The target is a DUF433 domain-containing protein: MPSGNQRPEFLTEHPHIIRLQGVHGGRPIVRGTGVSVQTIVALFKQNVSPEQIVEDYDGDLTFAQVYDALSYYYDHPGEIDQYLEENRAALEQGWQPPVSS

The starting binder is a nanobody, numbered sequentially along its chain: QVQLVESGGGSVQAGGSLRLSCAASGTTTAINLMGWFRQAPGKEREGVAALETVEGGTYYADSVKGRFTVSLDNAKNTVYLQMNSLKPEDTALYYCAAERGFLGGFDRPEEYNYWGQGTQVTVSA

Modelled complex:
């Protein structure tokens, strides 16, 4: 079947950023790409430049999309920072005891 | 540009275990989902398991839940598939695949950007 996406889109005030029910837990993503805002923010915090992000995604992301994701982050830093912490905690759960926190 | 190299395939008797590895190289910062597909002769390729490399979410086909476990070694950009309690119907060519985004269809091969060459798993009765 050629048409695959039947999930409702929930728009945000950022034109490139949406939520899809059941995708990334309903967390914000770049529309049409499946790349979450938190992923772009994590790369940016690791000093990967927007230019390098666009290059690494090989045409899947535009500069407008990357900067809109960063703009969303700065409008909603608590939300995105909480997601990044949840991801870190989830990855640590699969490892040995977290006694050194 | 990403390259995926599978290893760990082989032959085993029913009830046995195998561990597959898939090492990713190249622009791995753009990978957000790594997964495993399999294809038996004369059958459609089917999704087996996948892992979100940032969020840590895991996904399994119903036929392998409880028997297979997918995991990631971030330091080596390597995803593993631990296959326990193997059955003859698990016999297939197993492919590693990777995706730059994720839209909720871990088992949709058309959404994956990069593919390995495959590694054969054969389970004897």
């Amino acid at each position: 079947m050629p048409s695959g996406n039947q999930r409702p889109e929930f728009l945000t005030e950022h034109p490139h950023i949406i939520r899809l029910q059941g995708v990334h837990g309903g967390r914000p993503i770049v529309r049409g790409t499946g790349v979450s805002v938190q992923t772009i923010v994590a790369l940016f915090k690791q000093n990967v430049s927007p230019e390098q992000i666009v290059e690494d995604y090989d045409g899947d992301l535009t500069f407008a999309q990357v900067y809109d994701a960063l703009s969303y982050y700065y409008d909603h830093p608590g939300e995105i920072d909480q997601y990044l912490e949840e991801n870190r905690a989830a990855l640590e759960q699969g490892w040995q005891p977290p006694v050194s926190s | 540009q990403v390259q995926l190299v599978e290893s760990g395939g082989g032959s085993v008797q029913a009830g046995g275990s195998l561990r597959l590895s898939c090492a990713a190289s190249g622009t791995t910062t753009a990978i957000n989902l790594m997964g495993w597909f399999r294809q038996a002769p004369g059958k459609e390729r089917e999704g087996v398991a996948a892992l979100e490399t940032v969020e840590g979410g895991t996904y399994y086909a119903d036929s392998v839940k409880g028997r297979f476990t997918v995991s990631l070694d971030n330091a080596k950009n390597t995803v593993y598939l631990q296959m326990n309690s193997l059955k003859p119907e698990d016999t297939a060519l197993y492919y590693c695949a990777a995706e730059r985004g994720f839209l909720g269809g871990f088992d949709r091969p058309e959404e994956y950007n990069y593919w390995g060459q495959g590694t054969q798993v054969t389970v004897s009765a």

All structures and binding effects described here come from computation rather than measurement.

The first design makes the change N32->Y in the binder's CDR1, where the asparagine hydrogen-bonds to target T39 and Y57. The predicted interaction with the target suffers greatly, and the starting binder remains the reference. The variant cannot be placed reliably on the target, possibly because the tyrosine ring is too large for this site.

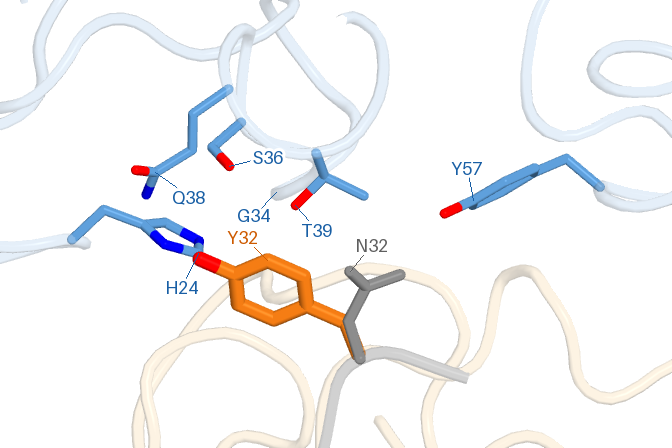
N32->Y laid onto the earlier pose near target H24, T39 and Y57, with the old side chain gray, the new one orange and target residues blue. In every panel, a dashed line is a polar contact in that particular model; the discussion ignores those that don't recur across predictions.

A30->N replaces a CDR1 alanine that rests against target D56 and Y57. In this variant, the binder's modelled hold on the target is much weaker. No dependable binding geometry emerges, which may mean that there is little room for a longer side chain.

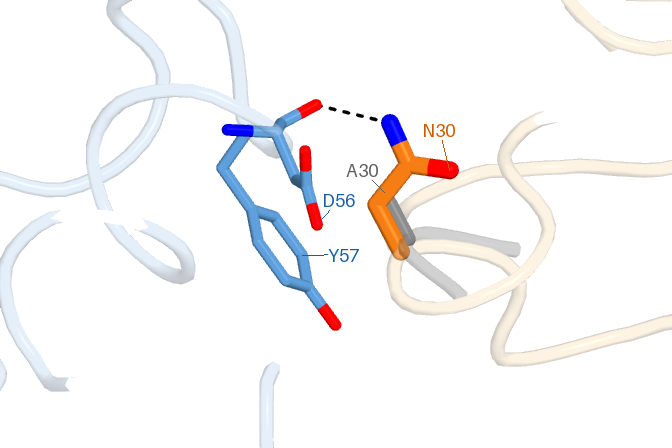
A30->N beside target D56 and Y57.

F102->W, L103->S and R108->Q alter CDR3 together. Binder F102 hydrogen-bonds through its backbone to target H24 and G34, L103 lies against target T33 and G34, and R108 has no persistent contact. The complex is predicted to be far looser than with the reference. Its arrangement is uncertain, and the effects of the three changes cannot be separated.

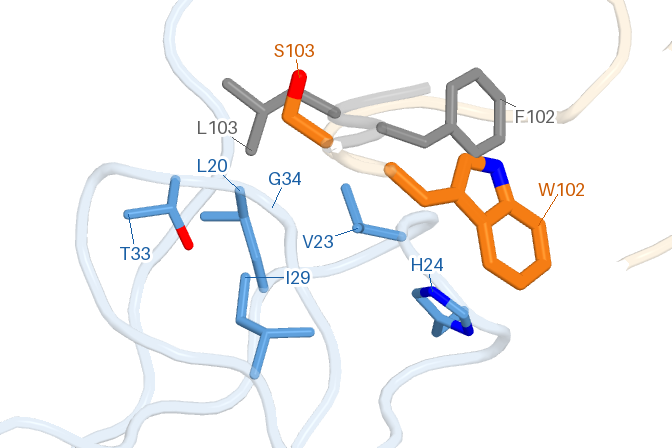
F102->W and L103->S near target V23, H24, T33 and G34.

The next design combines T27->I, F102->V and R108->V. Binder T27, in CDR1, grazes target D56, F102 makes its backbone bonds to target H24 and G34, and R108 lacks a steady partner. The computed consequence is greatly weakened binding, with no reliable placement. A beta-branched valine might disturb the backbone at position 102, although either other change could contribute.

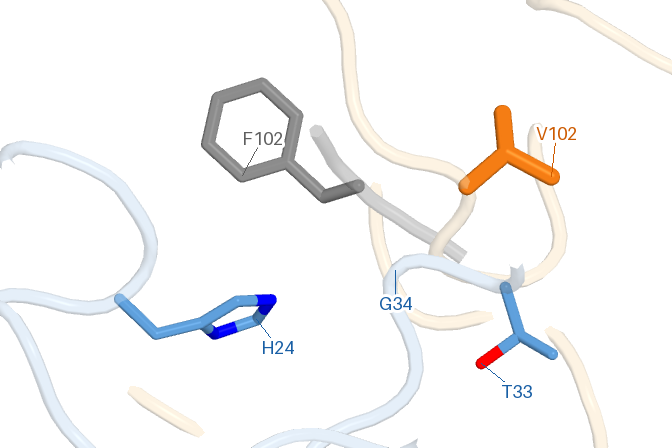
F102->V laid onto the earlier pose, with target H24, T33 and G34.

T58->R changes a CDR2 threonine that has no lasting contact with the target. According to the structural model, it increases binding, and this design becomes the reference. The arginine hydrogen-bonds to the backbone of target A90 and L91 and lies against G94, while its own backbone bonds to target Q96. Its length probably lets it reach carbonyl groups at the end of a target helix that threonine cannot.

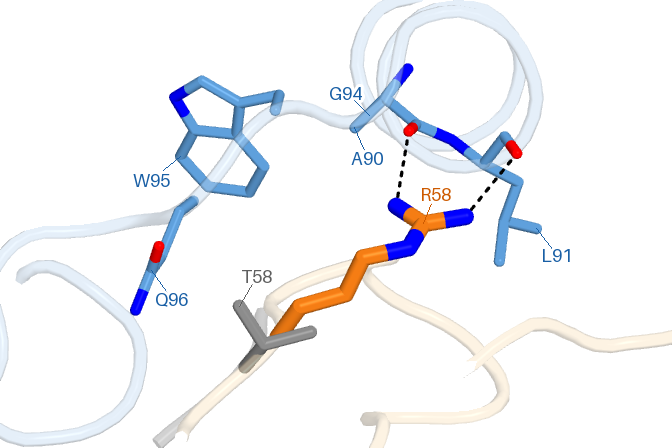
T58->R with target A90, L91, G94 and Q96.

A30->S adds a hydroxyl to the binder alanine that sits against target D56 and Y57. When placed in the reference, it leaves predicted binding about where it was and is not carried forward. Serine keeps both contacts and adds a hydrogen bond to the backbone of target D56. That bond may only repay the cost of removing water from the hydroxyl.

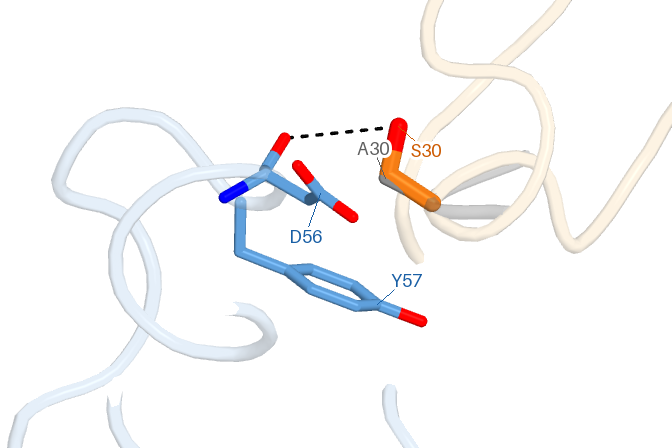
A30->S beside target D56 and Y57.

G56->S replaces a CDR2 glycine in faint contact with target A90, L91 and W95. The modelled interaction suffers severely. Serine contacts target L91 and makes a backbone hydrogen bond to N87, and the binder shifts, gaining bonds from its V54 backbone to target N87 and from E55 to target S36. The added bonds do not rescue the design, perhaps because glycine permits a loop shape or close approach that serine hinders.

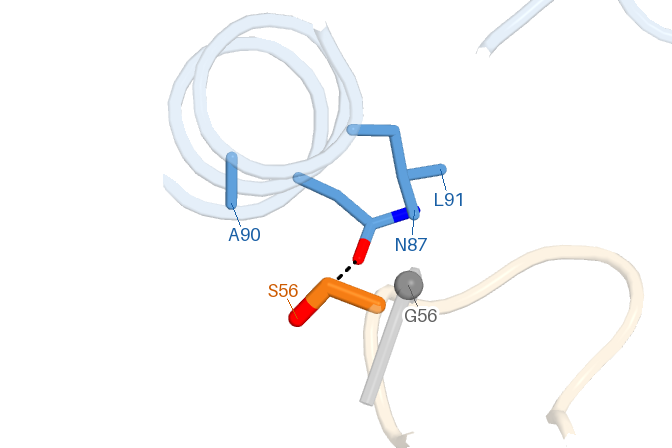
G56->S with target N87, A90 and L91.

V54->I, R58->M and Y59->L all fall in CDR2. Binder V54 lightly contacts target T39, N87 and L91, R58 engages target A90, L91, G94 and Q96, and Y59 brushes target Q96. The binder's hold is predicted to be much weaker. I54 meets target T39 and M58 retains the contact with target G94, but L59 has no steady partner and binder T27 loses its packing against target D56. Losing the arginine's hydrogen bonds is a plausible cause, though it is not isolated here.

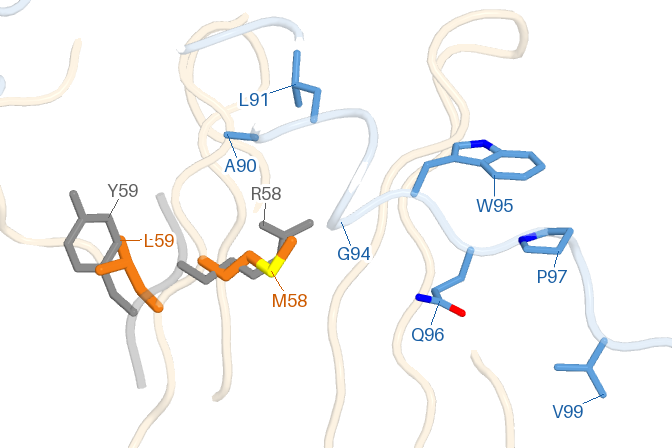
R58->M and Y59->L near target A90, L91, G94 and Q96.

E55->V removes a CDR2 glutamate that hydrogen-bonds to target H24 and Q38 and lies against both, as well as N87. The computed complex is far looser than with the reference. Valine contacts target Q38 and T39 and bonds through its backbone to N87. The binder shifts and gains packing elsewhere, but its T29 loses target L43 and its N32 loses the bond to target T39. The carboxylate probably helps orient the binder on this polar patch.

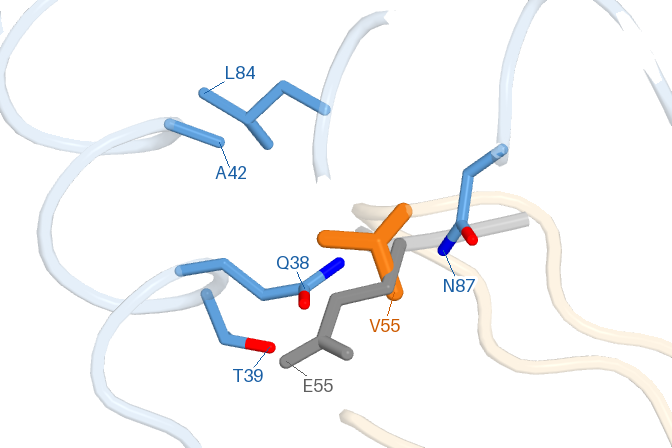
E55->V with the old binder laid onto the new pose, near target Q38, T39 and N87.

V54->N, F102->Q and L103->H span CDR2 and CDR3. In the reference, binder V54 skims target T39, N87 and L91, the F102 backbone bonds to target H24 and G34, and L103 rests on target G34. The expected consequence is weakened binding. The N54 backbone bonds to target N87, H103 to the target T33 backbone, and E55 to target S36. However, Q102 loses the backbone bonds, and other contacts with target H24, T39 and L43 disappear. Phenylalanine may help hold CDR3 in its bonding conformation, although the changes are confounded.

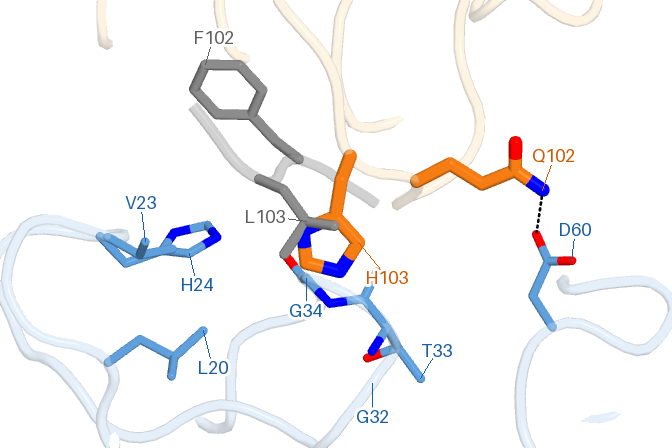
L103->H and F102->Q with target H24, T33, G34 and D60.

N32->D places a charge on the CDR1 residue that hydrogen-bonds to target T39 and Y57. The model indicates increased binding, and this design, which also carries R58, becomes the reference. Aspartate only grazes target G34 and T39, while binder T27 and T29 lose their packing against target D56 and L43, respectively. The contacts do not explain the gain.

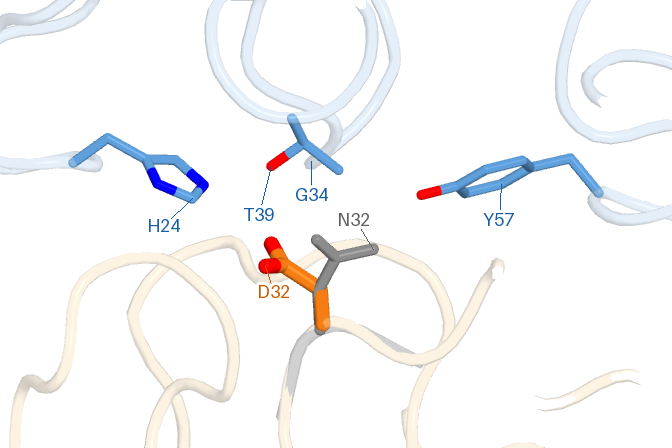
N32->D among target H24, G34, T39 and Y57.

A30->S is now made alongside D32, with the binder alanine still against target D56 and Y57. In this reference, it shifts predicted binding unfavorably. Serine touches the same residues but forms no hydrogen bond, so its hydroxyl may be partly buried without compensation.

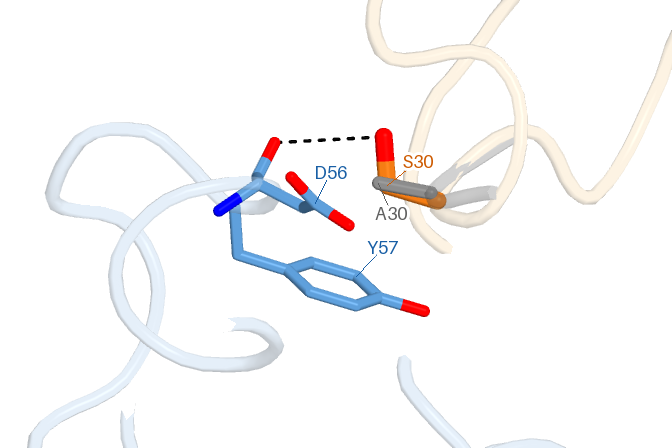
A30->S next to target D56 and Y57.

Another design joins A30->S with T29->N and V54->Q. Beforehand, binder T29 in CDR1 hydrogen-bonds to target D56, A30 contacts target D56 and Y57, and V54 rests on target T39. The predicted interaction benefits, and all three changes enter the reference. N29 keeps the hydrogen bond and packs against target L43 and D56, S30 bonds to the target D56 backbone, and the Q54 backbone bonds to target N87. Binder T27 also regains target D56, and E55 bonds to target S36. The accompanying changes may position serine to use its hydroxyl, but no single change can take the credit.

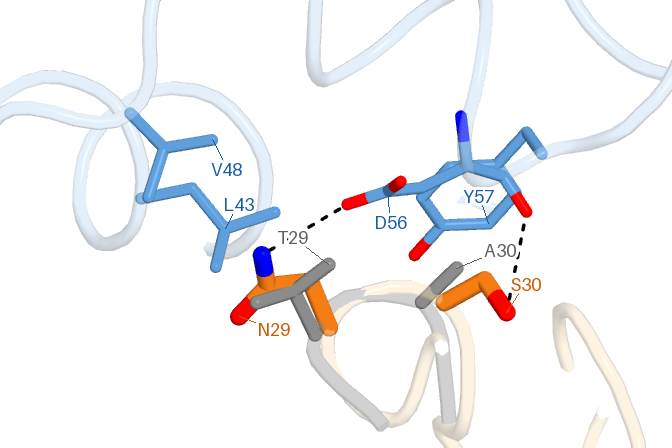
T29->N and A30->S with target L43, V48, D56 and Y57.

N29->L, L51->Y and R100->N touch all three CDRs. Binder N29 engages target L43 and D56, L51 brushes target L91, and R100 lies against target Y57, bonds to its backbone and forms a salt bridge with target D60. The binder's computed hold is far weaker, and its position is unresolved. Loss of the polar contacts or crowding by tyrosine could be responsible.

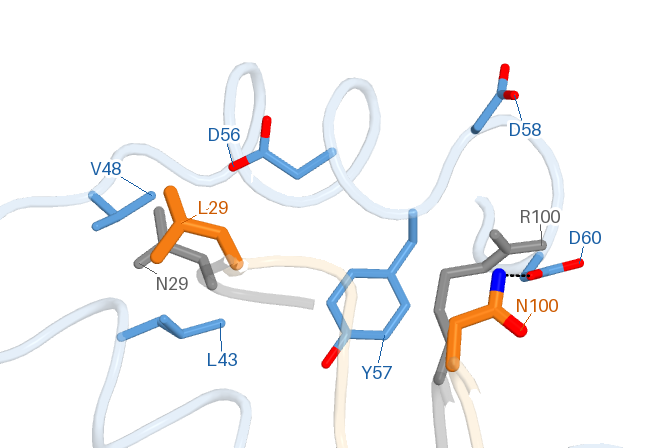
N29->L and R100->N near target L43, D56, Y57 and D60.

N29->P changes only the binder asparagine that bonds to target D56 and packs against it and L43. The complex is expected to be much looser than with the reference. Proline makes no lasting contact, binder T27 loses target D56, and Q54 loses its bond to target N87. Proline cannot donate a hydrogen bond, and its ring probably also distorts CDR1.

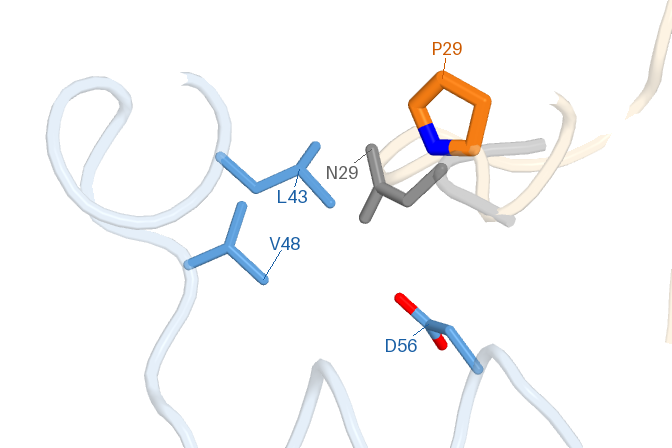
N29->P with target L43, V48 and D56.

S30->G, T53->V and F102->Y are made together. Binder S30 contacts target Y57 and bonds to the D56 backbone, T53 in CDR2 skims target L91, and the F102 backbone bonds to target H24 and G34. The predicted consequence is weakened binding. G30 makes only faint contacts, V53 still skims target L91, and Y102 keeps the bond to target H24 but not G34. Binder D32 exchanges its bond to target Y57 for one to H24, while T27 and E55 lose target D56 and S36, respectively. Poorer seating of CDR1 and CDR3 may both contribute.

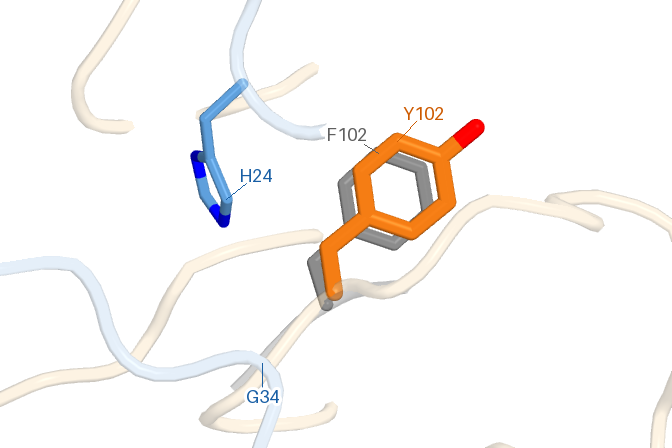
F102->Y beside target H24 and G34.

S30->A, D32->N and R58->T restore three starting residues. In the reference, binder S30 bonds to the target D56 backbone, D32 touches and bonds to target Y57, and R58 bonds to the target A90 backbone. According to the model, the combination decreases binding. A30 keeps its packing and N32 still bonds to target Y57, but the bond from position 30 is gone and T58 has no steady contact. The result fits the earlier gains from R58 and D32, without apportioning the loss.

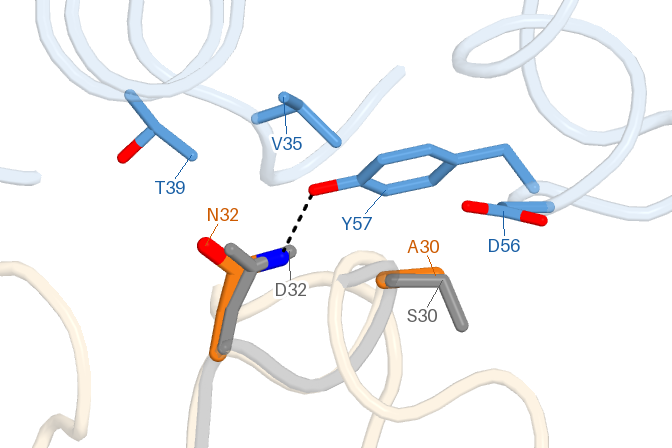
S30->A and D32->N with target V35, T39, D56 and Y57.

The best design carries T29->N, A30->S, N32->D, V54->Q and T58->R. Its interface is modelled with confidence, and its predicted binding is far better than that of the starting nanobody. Its sequence is: QVQLVESGGGSVQAGGSLRLSCAASGTTNSIDLMGWFRQAPGKEREGVAALETQEGGRYYADSVKGRFTVSLDNAKNTVYLQMNSLKPEDTALYYCAAERGFLGGFDRPEEYNYWGQGTQVTVSA

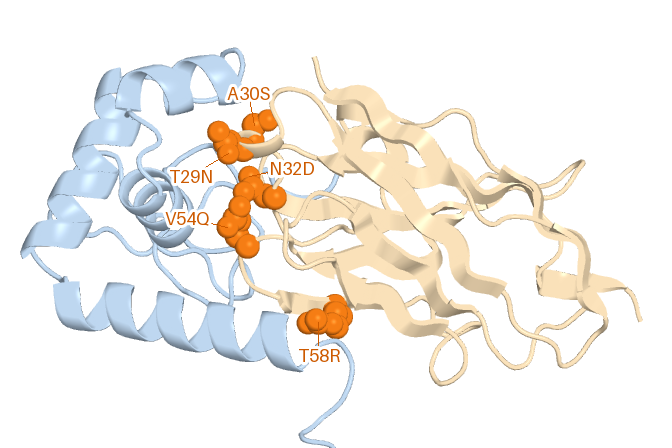
The whole final complex, with the target pale blue, the binder pale orange and the side chains that differ from the start as orange spheres.

The predictions favor a binder that offers well-placed hydrogen bonds from all three CDRs, often to the target's backbone. In CDR1, they favor asparagine at 29 against target L43 and D56, a small residue at 30, and aspartate at 32 beside target Y57. Serine at 30 is part of an improvement only in company with N29 and Q54. In CDR2, they favor glutamate at 55 for target H24, S36 and Q38, glycine at 56, and a long hydrogen-bond donor, arginine, at 58 for the backbone around target A90. Binder Q54 meets target N87 through its backbone, so its side-chain requirement is less clear. In CDR3, the favored design retains R100 for target Y57 and D60, F102 for target H24 and G34, and L103 against target T33 and G34, although these positions are varied only in combinations.

The predictions disfavor proline at binder position 29, asparagine at 30, a bulky tyrosine at 32, a nonpolar valine at 55, and even a side chain as small as serine at 56. They also caution against judging a change by its new contacts alone, since both designs reported to shift the binder gain contacts yet lose much of their predicted binding.